# Shaping a nanobody against a Sphingomonas DUF6916 protein

A binder at this site faced a mixed chemical problem: it had to pair with exposed backbone, cover hydrophobic side chains and accommodate the charged residues beside them. The target was a DUF6916 domain-containing protein from Sphingomonas, and the binder was a nanobody. All structures were modelled, and all effects on binding were predicted from those models rather than measured.

Target sequence, possibly a single domain of the protein: MLETLTHESFEPLVGTGFAIEVDGHEDVLTLSEVRVGKPIEGFRVPFSLTFNGARTDALFHSQTLSVRHDTLGELAFMISPLTRNADGTFQYQAVFN

Starting nanobody: QVQLQESGGGLVQAGGSLRLSCAASGSISDVYDDGWYRQAPGKEREFVAGISPLGNTNYADSVKGRFTISRDNAKNTVYLQMNSLKPEDTAVYYCAVQRFERYGSVYIGGAGSTYWGQGTQVTVSS

Co-folded model of the target and the binder:
Amino acid sequence: MLETLTHESFEPLVGTGFAIEVDGHEDVLTLSEVRVGKPIEGFRVPFSLTFNGARTDALFHSQTLSVRHDTLGELAFMISPLTRNADGTFQYQAVFN
Amino acid sequence: QVQLQESGGGLVQAGGSLRLSCAASGSISDVYDDGWYRQAPGKEREFVAGISPLGNTNYADSVKGRFTISRDNAKNTVYLQMNSLKPEDTAVYYCAVQRFERYGSVYIGGAGSTYWGQGTQVTVSS
């Protein structure tokens, strides 16, 4: 499941959308960056995903979100807001160790 | 409702400094997107500086390095420190506040939640 996913699972998906819905509020988080961490022998290479939301009027605070992706299907992982983009949308991060 | 009270404008010589303040009162939540805008005679209102609910700041290119936006959450006040002022900075300066309210796991704001001050004149003489 998530333990079998690596940064290589997400790298070809940069530019694609991950749909979320929380308490009746929806957004699409577009994957904008996969950042690869320092390898440690014997362990999965750590990585992080950066997303941009599409809404300018909704900020999803830190939580585990169910996301839907056309290629990956349904996933759940921890997403946290980082910053507000110049166009008014919000940037989010998910971290995998 | 949010009421905004601006202060700190005035006349200053080129190269000088001013600090604008915008105090917010009324029905206030903890999450705001605060900004400063300005409008010179015969021109459209333009963005100057903003500070997001997450604390990151953004500036118009024309003021970067000279102006600093900051927020004192205890006083519900946002500031614009204006240094190295130029005659082209002459304008009416407006503060704006976009309020976000919590609905479960989401904070919701939007155009209907934006409040404006009445403006304060800044005049920079050469």

Numbering is sequential along each chain and follows no antibody scheme. The nanobody's CDR3 loop formed backbone hydrogen bonds with target D57 and L59, CDR2 lay against target L59, P81, T83 and R84, and D33 in CDR1 formed a salt bridge with target R84. Each nanobody mutant was compared with the reference, the best design up to that point.

## 1. Positions 105 and 106

Mutating S to R at position 105 and V to Y at position 106 caused a large predicted loss. In CDR3, S105 had hydrogen-bonded through its backbone to target D23, H61 and Q63, while V106 lay against target V22, H25 and F60. The mutant could not be placed reliably, perhaps because the larger side chains crowded this region.

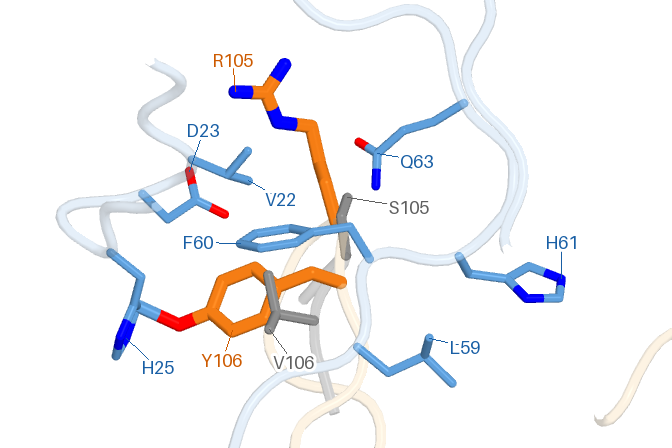
The mutations at 105 and 106 near target V22, H25, F60 and H61, with old side chains gray, new ones orange and target residues blue. In every panel, a dashed line is a polar contact in that particular model; the description keeps to bonds found in a majority of the models.

## 2. Position 54

Changing L to F at position 54 left predicted affinity about the same. This CDR2 leucine had touched target L59, P81 and T83, and phenylalanine kept the contacts with L59 and P81. The patch apparently accepted either hydrophobic side chain, and the reference kept leucine.

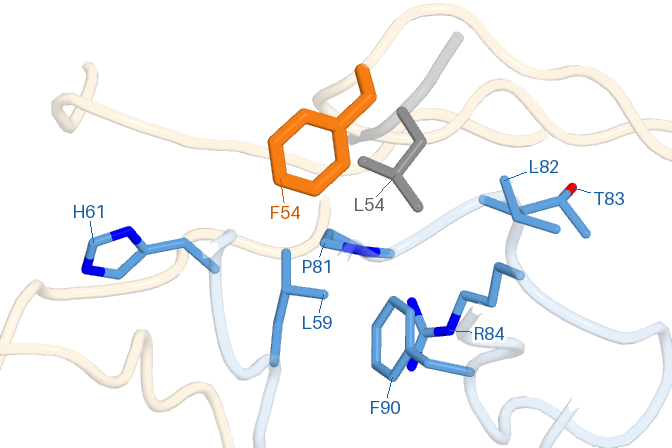
L to F at position 54, beside target L59, P81 and T83.

## 3. Position 109

Replacing G with T at position 109 was predicted to strengthen binding. This CDR3 residue kept its hydrogen bond to the backbone of target D57 and now also packed against that residue, probably because threonine supplied surface that glycine lacked. The mutant became the reference.

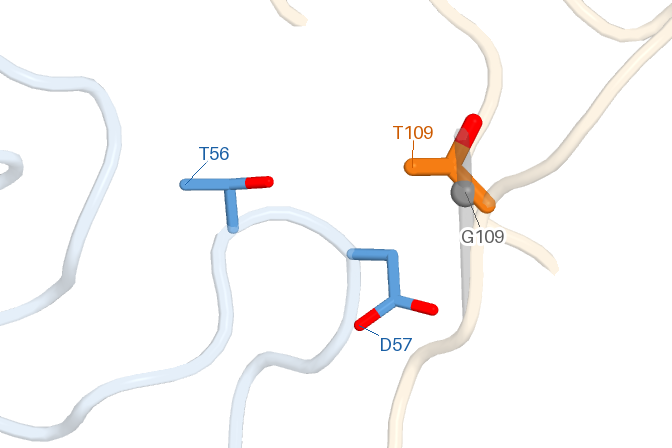
G to T at position 109, beside target T56 and D57.

## 4. Positions 100 and 106

With F to Y at position 100 and V to R at position 106, predicted affinity decreased sharply. Binder F100 had rested on target F90, and V106 on target H25, A58 and F60. No dependable complex emerged. A charge in valine's largely nonpolar surroundings was a plausible cause, although neither mutation was tested alone.

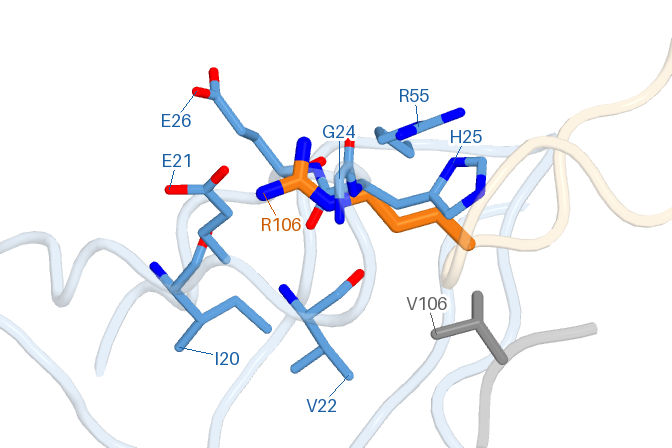
V to R at position 106, overlaid on the reference pose near target V22, H25 and R55.

## 5. Positions 54 and 56

Combining L to M at position 54 with N to Q at position 56 gave a much poorer predicted binder. In the current reference, L54 touched target L59, P81, L82, T83 and F90, while N56 hydrogen-bonded to target T83 and the R84 backbone. The mutant's placement was uncertain, but glutamine's extra length may have misaligned those bonds.

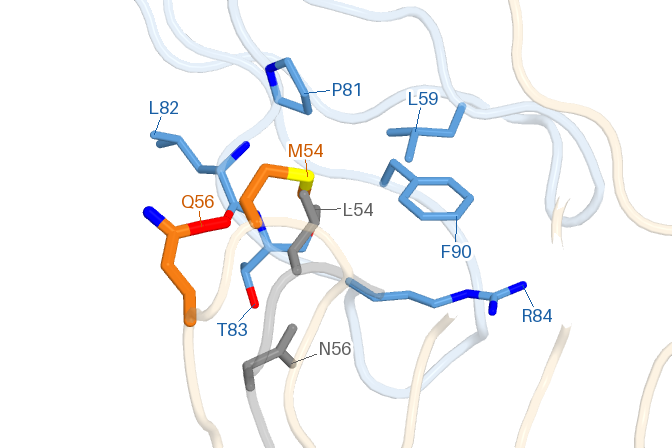
L to M at position 54 and N to Q at position 56, near target L59, T83 and R84.

## 6. Position 54

Mutating L to Q at position 54 was predicted to weaken binding greatly. Leucine's packing around target L59, P81 and F90 gave way to an unreliable pose. A polar amide was presumably ill suited to this hydrophobic patch.

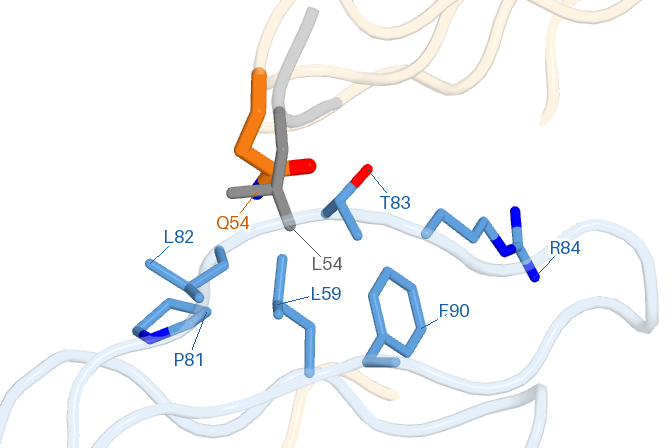
L to Q at position 54, overlaid on the reference pose near target L59, P81 and F90.

## 7. Positions 107 and 109

Changing Y to W at position 107 and T to P at position 109 brought a large predicted loss. Binder Y107 and T109 had paired with the backbones of target L59 and D57, respectively, and the mutant found no convincing pose. Proline lacks an amide hydrogen and could have disrupted the pairing, though tryptophan's bulk offered another explanation.

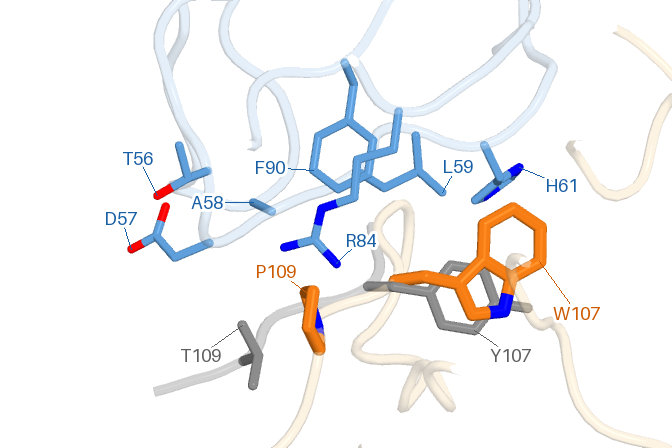
Y to W at position 107 and T to P at position 109, near target D57, L59 and H61.

## 8. Positions 54 and 98

The mutant carrying L to Y at position 54 and Q to T at position 98 was a far poorer predicted binder. Its contacts could not be assigned confidently. Tyrosine may have brought a hydroxyl into the hydrophobic patch, or threonine may have been too short to replace the hydrogen bond from binder Q98 to target R84.

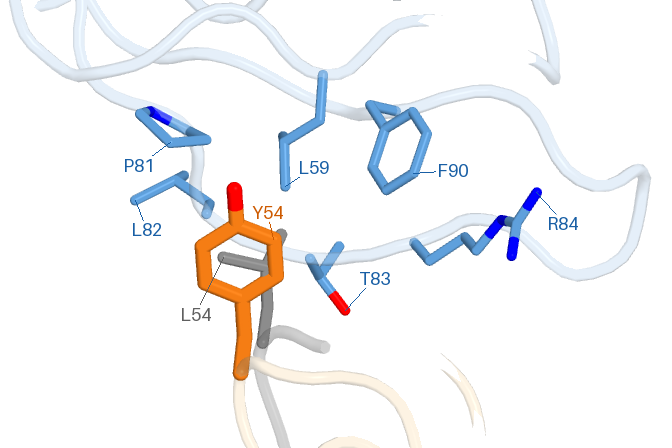
L to Y at position 54, overlaid on the reference pose near target L59, P81 and F90.

## 9. Positions 54 and 104

With L to F at position 54 and G to P at position 104, predicted affinity increased. Binder F54 covered the same residues as leucine, and P104 only grazed target D23 and H61. Nearby, binder R102 and Y103 gained contacts with target H61, and S105 with target V22, although CDR2 lost some packing on target T83 and R84.

Since F54 alone had been neutral earlier, proline may have helped by stiffening CDR3, but it was never tested separately. Both mutations entered the reference.

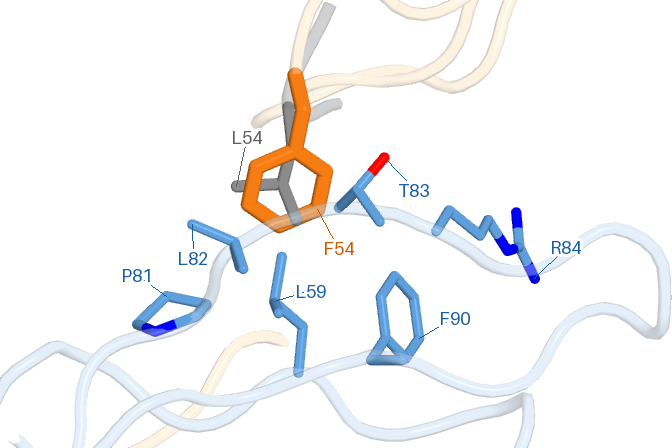
L to F at position 54, among target L59, P81, L82, T83 and F90.

## 10. Positions 56 and 109

Mutating N to E at position 56 and T to Y at position 109 greatly decreased predicted affinity. Binder E56 lost asparagine's hydrogen bonds and only brushed target T83, while CDR3 lost contacts with target H61. Binder Y109 kept its hold on target D57 and gained a hydrogen bond to target R84, which apparently could not compensate.

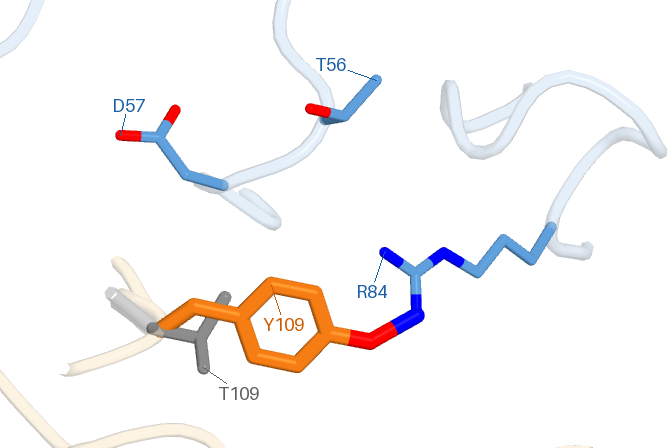
T to Y at position 109, near target T56, D57 and R84.

## 11. Position 105

Changing S to G at position 105 was predicted to weaken binding. Backbone hydrogen bonds to target H61 and Q63 survived, but serine's bond to target D23 and its packing on target V22 disappeared. Binder R102 and Y103 also lost contacts with target H61, suggesting that glycine loosened the loop.

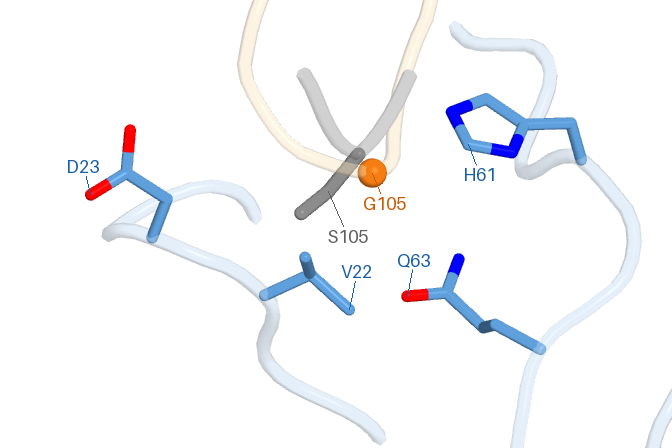
S to G at position 105, near target V22, D23, H61 and Q63.

## 12. Positions 33 and 54

Pairing D to W at position 33 with F to V at position 54 produced a large predicted loss. The nanobody shifted, neither new residue held a lasting contact, and binder N56 lost its hydrogen bonds. Removing the salt bridge to target R84, shrinking the side chain over the hydrophobic patch, or both could have been responsible.

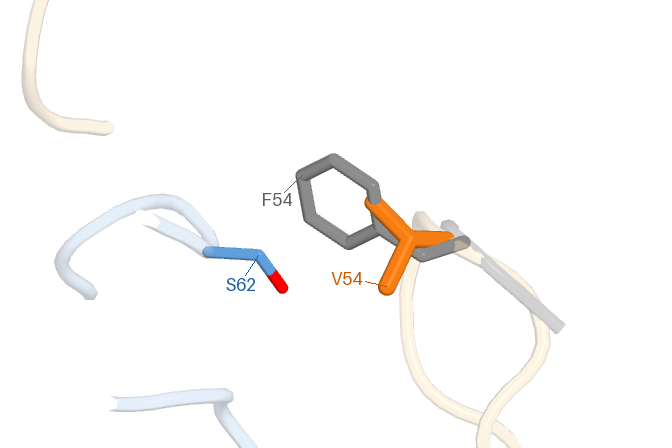
F to V at position 54 near target S62, with the reference overlaid on the mutant's pose.

## 13. Position 56

The mutation N to Y at position 56 made a much poorer predicted binder. Hydrogen bonds to target T83 and R84 were exchanged for packing on target L82 and T83. Binder S52 and N58 gained contacts, but F54 lost those with target L59, L82 and T83. The ring seemingly cost both polar bonds and neighbouring packing.

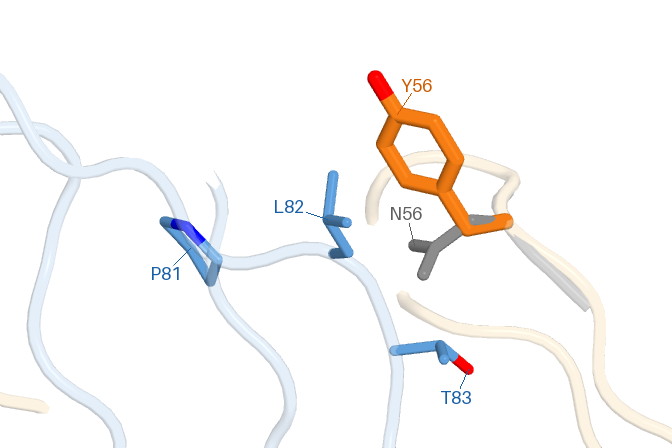
N to Y at position 56 near target P81, L82 and T83, with the reference overlaid on the mutant's pose.

## 14. Position 107

On its own, Y to W at position 107 was predicted to weaken binding greatly. Tryptophan retained tyrosine's contacts with target L59 and H61, yet the nanobody moved and its F54 lost contact with target L82, T83 and F90. Despite new contacts elsewhere, fitting the larger ring appeared to come at the expense of this packing.

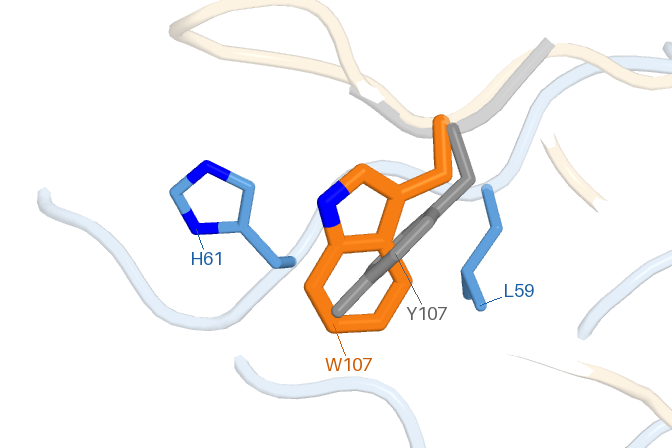
Y to W at position 107, beside target L59 and H61.

## 15. Positions 99 and 113

Mutating R to N at position 99 and S to N at position 113 yielded a predicted gain. Neither CDR3 position touched the target consistently before or after, so the contacts did not explain the result. Both mutations were carried forward.

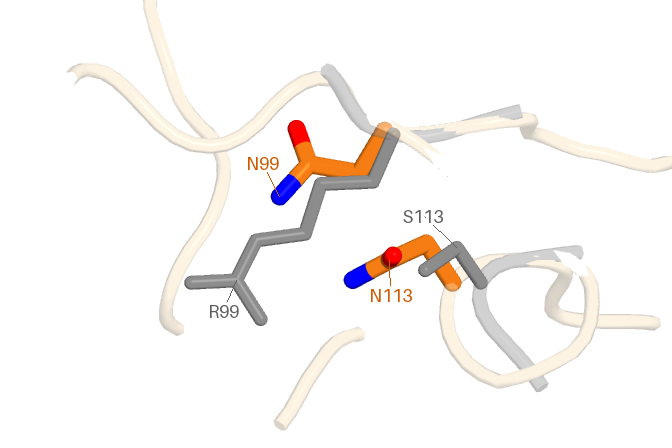
R to N at position 99 and S to N at position 113, with no target residue close enough to show.

## 16. Position 109

Changing T to L at position 109 made little difference to predicted affinity. Leucine preserved the backbone bond and packing with target D57, suggesting that threonine's hydroxyl was dispensable. Elsewhere, contacts with target R84 were gained and packing on target L59 was reduced. The reference retained threonine.

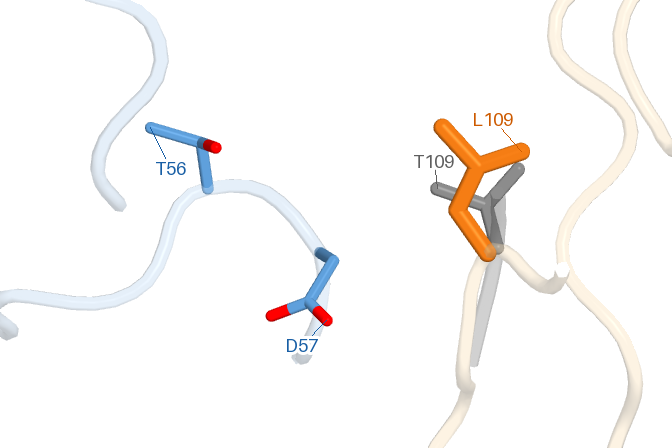
T to L at position 109, beside target T56 and D57.

## 17. Position 52

The mutation S to D at position 52 gave a better predicted binder. Both side chains at this CDR2 position lay against target R84, and binder P104 lost a backbone hydrogen bond to target H61. Aspartate's charge may have complemented the arginine, although it formed no salt bridge in the model. The mutation was kept.

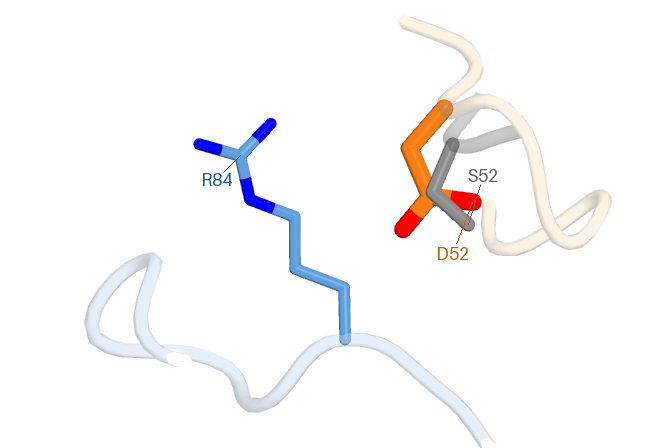
S to D at position 52, beside target R84.

## The resulting design and the target's preferences

Mutant 17 was the best design overall, a far better predicted binder than the start, with a confidently modelled interface. It had acquired D52, F54, N99, P104, T109 and N113.

Final nanobody: QVQLQESGGGLVQAGGSLRLSCAASGSISDVYDDGWYRQAPGKEREFVAGIDPFGNTNYADSVKGRFTISRDNAKNTVYLQMNSLKPEDTAVYYCAVQNFERYPSVYITGAGNTYWGQGTQVTVSS

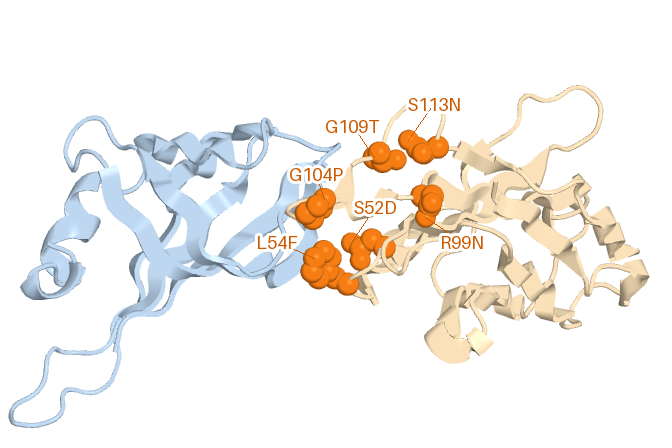
The final complex, with the target pale blue, the binder pale orange and side chains that differ from the start as orange spheres.

The predictions favored a CDR3 whose residues 105 to 109 followed the target backbone from D57 to H61. This binder segment was best served by a small hydrogen-bonding serine at 105, hydrophobic V106 and I108, tyrosine at 107, and threonine or leucine at 109. In CDR2, the predictions favored leucine or phenylalanine at 54, over target L59, P81 and F90, and asparagine's short amide at 56. Acidic binder residues at 33 and 52 suited target R84.

Single mutations argued against glutamine at 54, tyrosine at 56, glycine at 105 or 109, and tryptophan at 107. Bulky or charged residues at 106, proline at 109 and removal of binder D33 also accompanied large predicted losses, but only in double mutants, so their individual costs remained uncertain.